The target is a bacterial HTH merR-type domain-containing protein: MLKLHLEVKRGWVLQKSDEVLVEETRKGNKKSFELLIIKYEKQIFNLIFQFTKDREVVAELAQETFLKAFRALPEFKGKSSFYTWLRRIAINNSINYLHTREHTLDSESSDNKLRNLIDNRFGTPEKNVLMMESSSIIRRAMDSLPDRLRSILIMREFEDMSYEEIAKILECPVGTVRSRLFHARRLLKEKLEPYL

The starting binder is an 88-residue minibinder: MRRRRRRDDFDDFFDDSDFDDDFSDSRSFRYRLIIALRKFFRKMLKSLKDDFKDVTGEEREDDKEMMKEMLEEFIELLAKLIDKAFKA

Co-folded model of the target and the binder:
């Protein structure tokens, strides 16, 4: 099976430290960077998936993340682990995607109208709510949040990022991070109230 | 050594391997759901409490009050979830 083959390759990757693989990559060994991709691709996919549910977009952002990491590797100074550094590239890519998507959607009202029509045609909200699993209740509440508010919850609650780290990625003051997190938590409470 | 708390923290809130023994009752499943939601909100409350420890500076009084209100609201939400488990 393909998964079993990849699991065996992961066993070999775990014998070398990230620092070794990074240094070999800097010296031109592209195979060493492929090992870093194999080691972290699932975690990066899962991280990006928290920001967007479109699997094709997630795959594209993950690919872009590894390409950007490869190109920026000479500038990686080792002040953090490679994985911490890689995650920040992935989060930045996800935030940039969300910002571009929101800007485009705001510019083209006809696309918003078509999206709404599709959602109304194929959705039966009452029946979907009655069939929800326990893990999906929180996920649906999170998915119902505006992207800006959901993203900040992901960064704070799931990525354990400080307010200052989030402010750097969002390119906003720390006070803006605090107010958005306050609104995100309040709205999350409102979305959970029907299940209380 | 790498930090792995992020993934383990989220998935662990919904990993209840002890549920295999008693799936004969839908109320038992709903009760386990509410326990999982309790774990989730406790994690969020702990994160907010840790933020208070990190930002005990001069200009943090307004932030502390806002965070205190948020803690109280989430505690109320947890209480409602527990109450639903007993009524179901």
């Amino acid at each position: 099976m393909l998964k079993l083959h990849l699991e065996v390759k992961r066993g070999w990757v775990l014998q070398k430290s990230d620092e070794v693989l990074v240094e070999e990559t800097r010296k031109g060994n592209k195979k060493s960077f492929e090992l870093l991709i194999i080691k972290y691709e699932k975690q990066i996919f899962n991280l990006i998936f928290q920001f967007t549910k479109d699997r094709e977009v997630v795959a594209e952002l993950a690919q872009e993340t590894f390409l950007k990491a490869f190109r920026a590797l000479p500038e990686f100074k080792g002040k953090s682990s490679f994985y911490t550094w890689l995650r920040r590239i992935a989060i930045n890519n996800s935030i940039n995607y969300l910002h571009t998507r929101e800007h485009t959607l705001d510019s083209e009202s006809s696309d918003n109208k078509l999206r709404n029509l599709i959602d109304n045609r194929f959705g039966t909200p009452e029946k979907n709510v009655l069939m929800m699993e326990s893990s999906s209740i929180i996920r649906r509440a999170m998915d119902s949040l505006p992207d800006r508010l959901r993203s900040i919850l992901i960064m704070r609650e799931f990525e354990d990022m400080s307010y200052e780290e989030i402010a750097k990625i969002l390119e906003c003051p720390v006070g803006t991070v605090r107010s958005r997190l306050f609104h995100a938590r309040r709205l999350l409470k409102e979305k959970l109230e029907p299940y209380l | 050594m790498r930090r792995r708390r992020r993934r383990d923290d989220f998935d662990d809130f919904f990993d209840d391997s002890d549920f295999d023994d008693d799936f004969s009752d839908s109320r038992s499943f709903r009760y386990r759901l509410i326990i999982a939601l309790r774990k989730f909100f406790r994690k969020m409350l702990k994160s907010l409490k840790d933020d208070f420890k990190d930002v005990t500076g001069e200009e943090r009084e307004d932030d502390k009050e806002m965070m205190k209100e948020m803690l109280e609201e989430f505690i109320e939400l947890l209480a409602k979830l527990i109450d639903k488990a007993f009524k179901a």

The site is mostly helical. On the target, I137, I138, F158, L188, L192, Y195 and L196 offer hydrophobic surface, while R156, E157, R178, R185, R186, K189 and E193 form a charged, largely basic stretch that also includes Y163 and F182. Every structure and binding outcome here is computed, not measured. The starting binder has no reliable placement on the target.

## Design 1: M66Y

With M66Y, in the binder's third helix, the design is predicted to bind worse. Neither the methionine nor the tyrosine version docks convincingly, so there are no dependable contacts to explain the difference. M66 stays.

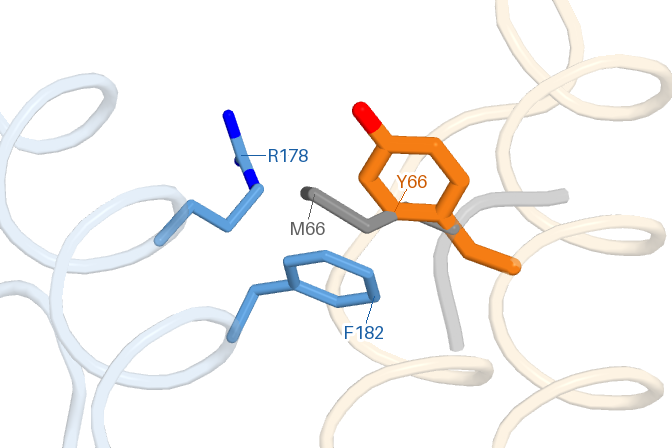
M66Y near target R178 and F182, with the old side chain gray, the new one orange and target residues blue. Only one of the repeated predictions is pictured each time, with dashes for its possible hydrogen bonds; some don't hold up in repeat predictions, and the text doesn't count them.

## Design 2: D63N

D63N strengthens the modelled interaction and enters the parent sequence. The binder now takes a defined position, although N63, in helix 3, has no consistent partner on the target. The change removes a negative charge while keeping the side chain's size, but direct contacts do not explain the gain.

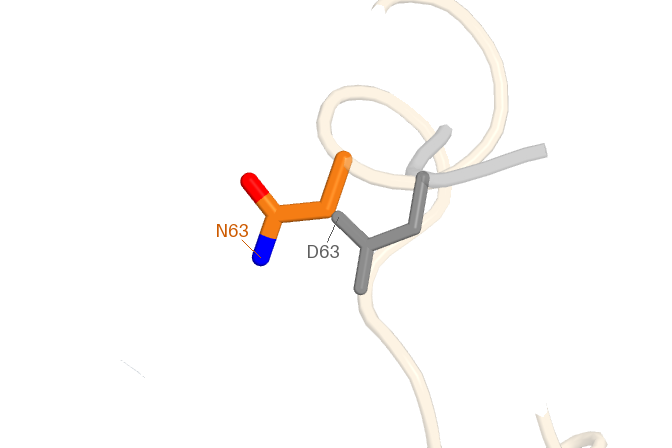
D63N, with the earlier binder superimposed on the new pose and no target residue near enough to draw.

## Design 3: F14I/S47E/D51W/L81F

The predicted effect of F14I/S47E/D51W/L81F is strongly negative. In the parent sequence, F14 lies against target M142 and F158, and L81 against L196. From helix 2, S47 hydrogen-bonds to target E157 and R185, while D51 forms salt bridges with R156 and R185 and a hydrogen bond with Y163.

The variant has no credible docking, and we drop it. Tryptophan cannot replace those salt bridges, and glutamate at 47 could repel target E157, though neither change is tested alone.

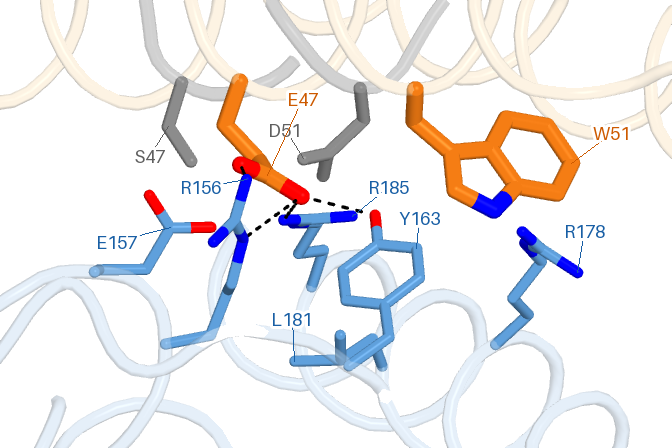
D51W and S47E among target R156, E157, Y163, R178, L181 and R185.

## Design 4: M66Y

On the D63N background, M66Y is predicted to bind far worse. Binder M66 rests on target F182, and with tyrosine there the placement becomes uncertain. This arrangement may have trouble accommodating a rigid ring in place of a flexible chain. We keep methionine.

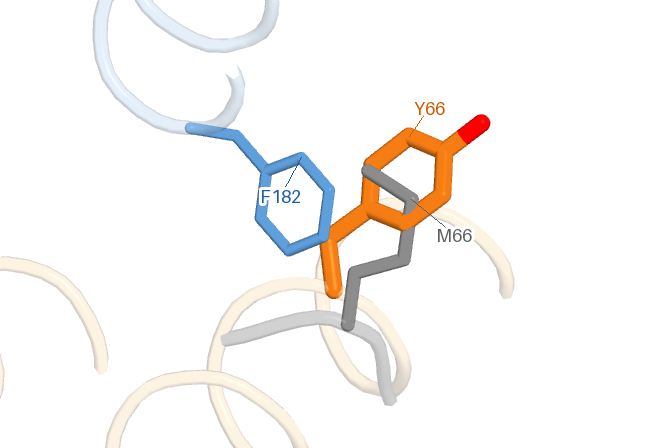
M66Y beside target F182.

## Design 5: F14A/L48I/M70S/F74Y

F14A/L48I/M70S/F74Y has a positive predicted effect, and all four changes carry forward. Binder F74 leans on target K189; Y74 lies along both R185 and K189 and adds hydrogen bonding to the target backbone there. I48 keeps the leucine's contact with R185. The smaller residues give up packing: A14 leaves target M142 and F158, and S70 only grazes F182 and R185, where methionine covered these and R186.

The binder also shifts. Its K80 pairs with target E193, K43 reaches E157 and M66 reaches S179, while F10 and L37 lose contacts. The tyrosine hydroxyl is an attractive explanation, but its contribution cannot be separated from the rest.

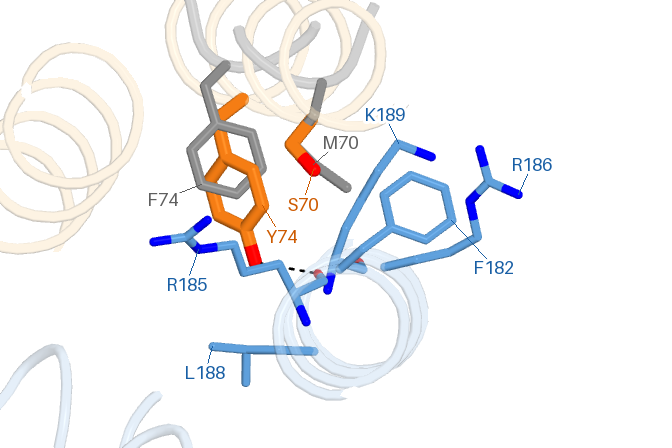
F74Y and M70S with target F182, R185, R186, L188 and K189.

## Design 6: F40Q

The modelled interaction gets much weaker with F40Q. Binder F40, on helix 2, sits among target I138, F158, L188 and L192, and the glutamine variant finds no trustworthy position. A polar amide is probably a poor substitute for a phenyl ring in so greasy a pocket. F40 remains.

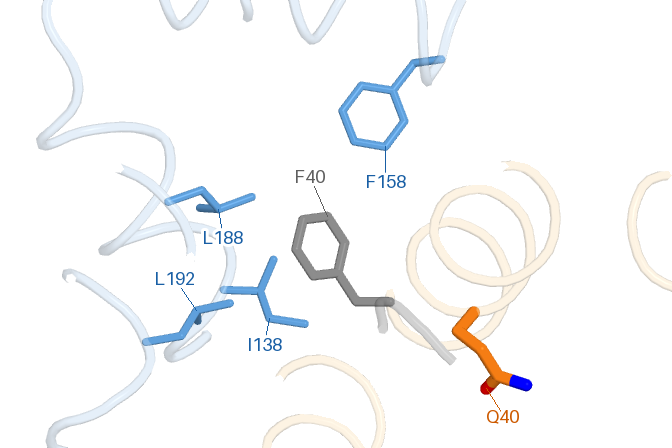
F40Q amid target I138, F158, L188 and L192.

## Design 7: F10V/E59T/N63R/Y74L

Combining F10V/E59T/N63R/Y74L gives a design predicted to bind much worse, so the parent sequence stands. Binder F10 has no regular partner beforehand, but the loop residue E59 forms a salt bridge with target R178, N63 now lies against that arginine, and Y74 hydrogen-bonds to the target backbone.

The variant no longer docks reliably. It removes an acid and adds a positive charge beside R178, and it loses the tyrosine hydroxyl. Any of these could contribute.

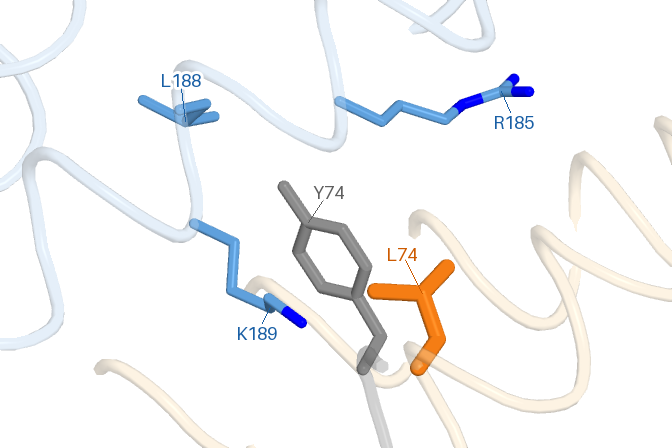
Y74L next to target R185, L188 and K189.

## Design 8: S47N

S47N leaves predicted binding about the same. The binder's serine hydrogen-bonds to target R156, E157 and R185, whereas asparagine keeps only E157, and binder K43 loses its packing against that glutamate. The full serine network thus seems dispensable, but with no clear gain we retain S47.

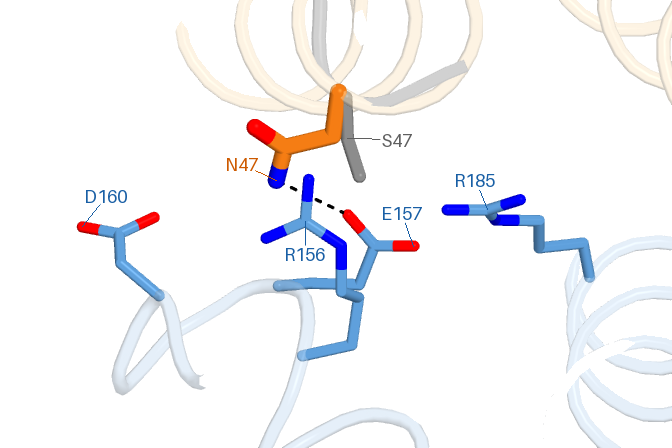
S47N with target R156, E157, D160 and R185.

## Design 9: F10Q/D12V/N63F/E69A

For F10Q/D12V/N63F/E69A, the predicted effect is sharply negative. Binder F10 and D12, in helix 1, make no lasting target contact in the parent sequence, while N63 meets target R178 and E69 forms a salt bridge with R186. The variant's placement is unresolved, and it is set aside. Losing that ion pair or crowding R178 with a ring could be responsible, but the changes are not separated.

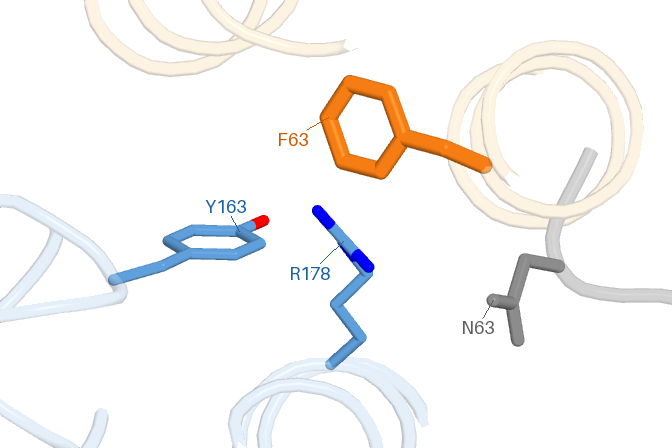
N63F near target Y163 and R178.

## Design 10: E73D

With E73D, the modelled interaction gets much stronger, and this becomes the parent sequence. Binder E73, in helix 3, pairs with target R186 and lies against K189. Aspartate keeps that packing and moves its salt bridge to K189, which binder E76 now also engages. The charge is unchanged, so the shorter reach presumably suits this basic patch better.

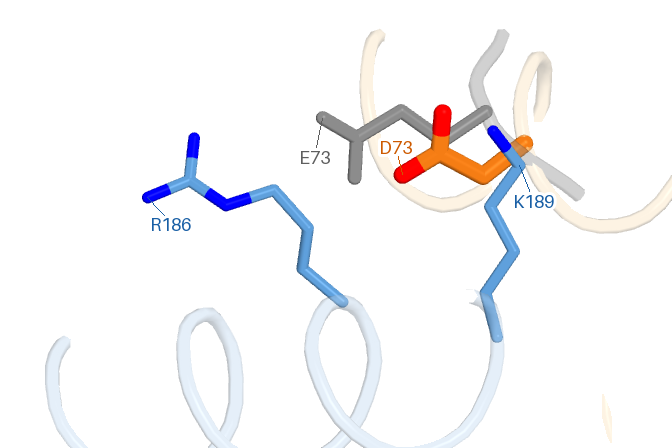
E73D with target R186 and K189.

## Design 11: M66Y

In this background, M66Y makes little difference to predicted binding. Binder Y66 keeps the methionine's contact with target F182 and extends to R178 and S179, while D73 loses its salt bridge to K189. The ring now fits, perhaps because of the intervening changes, but it brings no net benefit and is not kept.

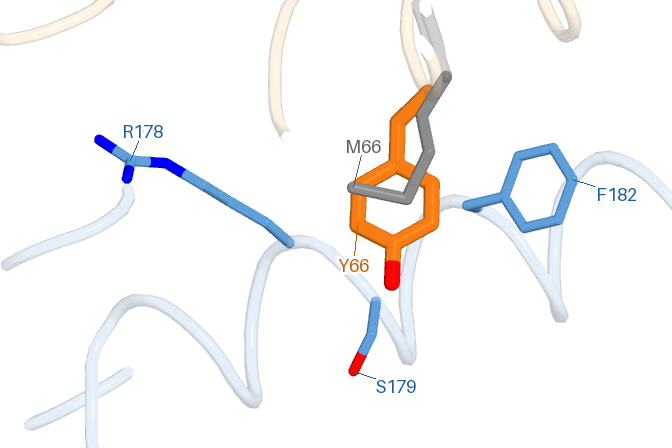
M66Y against target R178, S179 and F182.

## Design 12: L81A

The L81A design is predicted to bind better, and we carry it forward. Leucine, late in binder helix 3, presses on target L196, which alanine hardly reaches. Helix 2 gains instead: binder L33 meets target Y195, I34 meets L196 and L37 meets L192.

Trimming the side chain may let helix 2 settle onto this hydrophobic patch. That apparently outweighs the loss of binder L77's contact with L196 and of the salt bridges from D73 and E76 to target K189.

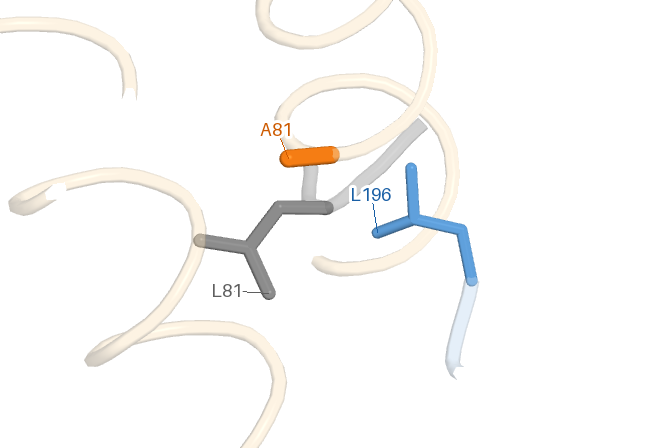
L81A beside target L196.

## Design 13: D11W/A14S/A36W/I48Y

D11W/A14S/A36W/I48Y weakens the modelled interaction and is not adopted. Binder W11 reaches target Q50, R139 and M142, where aspartate had no stable contact, and W36 covers I138 and F158, where alanine only brushed I138. Meanwhile S14 loses a faint contact with target S135, and Y48 gives up R185.

The binder moves, bringing its F29 onto target I137 and Y195 and its F40 onto E157, but separating L33 from Y195, I34 from L196 and L37 from I138. The new aromatic contacts may come at the expense of a better helix 2 fit, though no single change can be blamed.

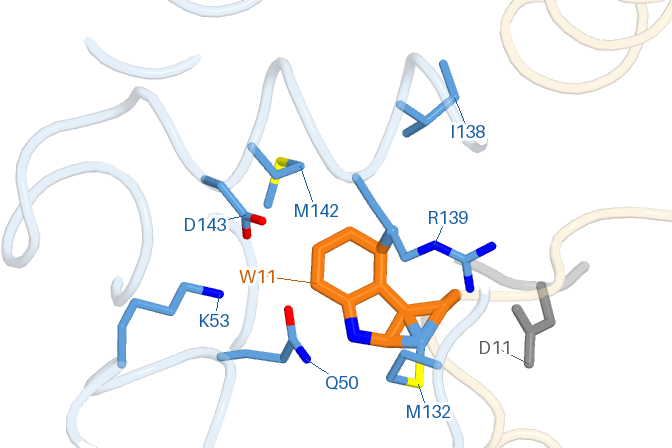
D11W with target Q50, K53, M132, I138, R139, M142 and D143.

## Design 14: M66Y

With A81 in place, the predicted effect of M66Y is essentially neutral. Either binder side chain rests on target S179 and F182, so the ring adds no new partner, and methionine stays. How well tyrosine is tolerated here appears to depend on the surrounding sequence.

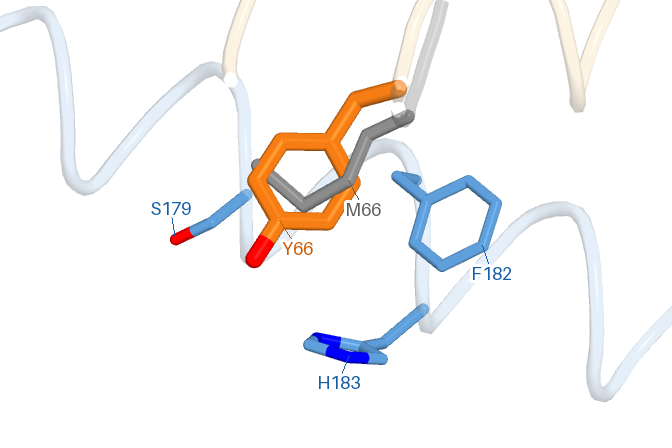
M66Y alongside target S179, F182 and H183.

## Design 15: E76D

The modelled interaction is about as strong with E76D as without it. Both binder acids sit close to target E193, so shortening the side chain leaves the like-charge pairing unresolved. The parent sequence keeps E76.

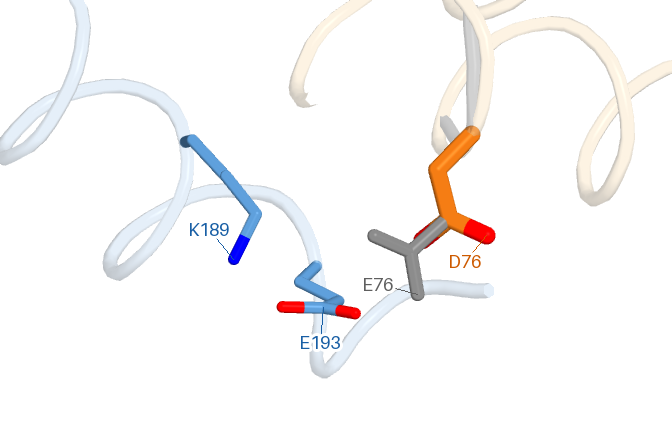
E76D near target K189 and E193.

## What the target favors

The best is design 12, which carries F14A/L48I/D63N/M70S/E73D/F74Y/L81A. It has a confidently modelled interface and is predicted to bind far better than the start.

Its sequence is: MRRRRRRDDFDDFADDSDFDDDFSDSRSFRYRLIIALRKFFRKMLKSIKDDFKDVTGEEREDNKEMMKESLEDYIELLAKAIDKAFKA

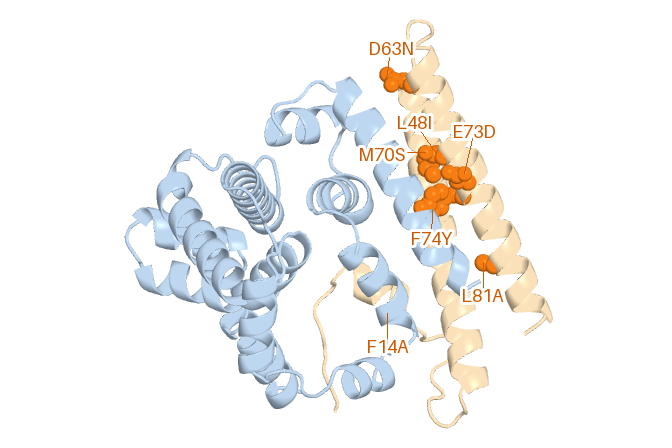
The final complex, with the target pale blue, the binder pale orange and side chains that differ from the start as orange spheres.

The predictions favor a hydrophobic face on binder helix 2. F40 fills the pocket of target I138, F158, L188 and L192, and L33, I34, L37 and F41 extend the packing toward Y195 and L196. A small residue at binder position 81 appears to leave room for this.

Along the basic stretch, the favored binder presents acids: D51 to target R156 and R185, E59 to R178, and E69 and D73 to R186, with D73 also lying against K189. Aspartate is preferred to glutamate at 73, while neutral asparagine is preferred to aspartate at 63. Binder Y74 hydrogen-bonds to the target backbone, and K80 complements target E193. Support for D51, E59, E69 and Y74 comes from contacts and grouped changes only. Serine or asparagine serves at 47, and tyrosine never improves on methionine at 66.

The models argue against a polar residue at binder position 40 and, less directly, against removing the acids that face target arginines or adding bulky rings that displace helix 2.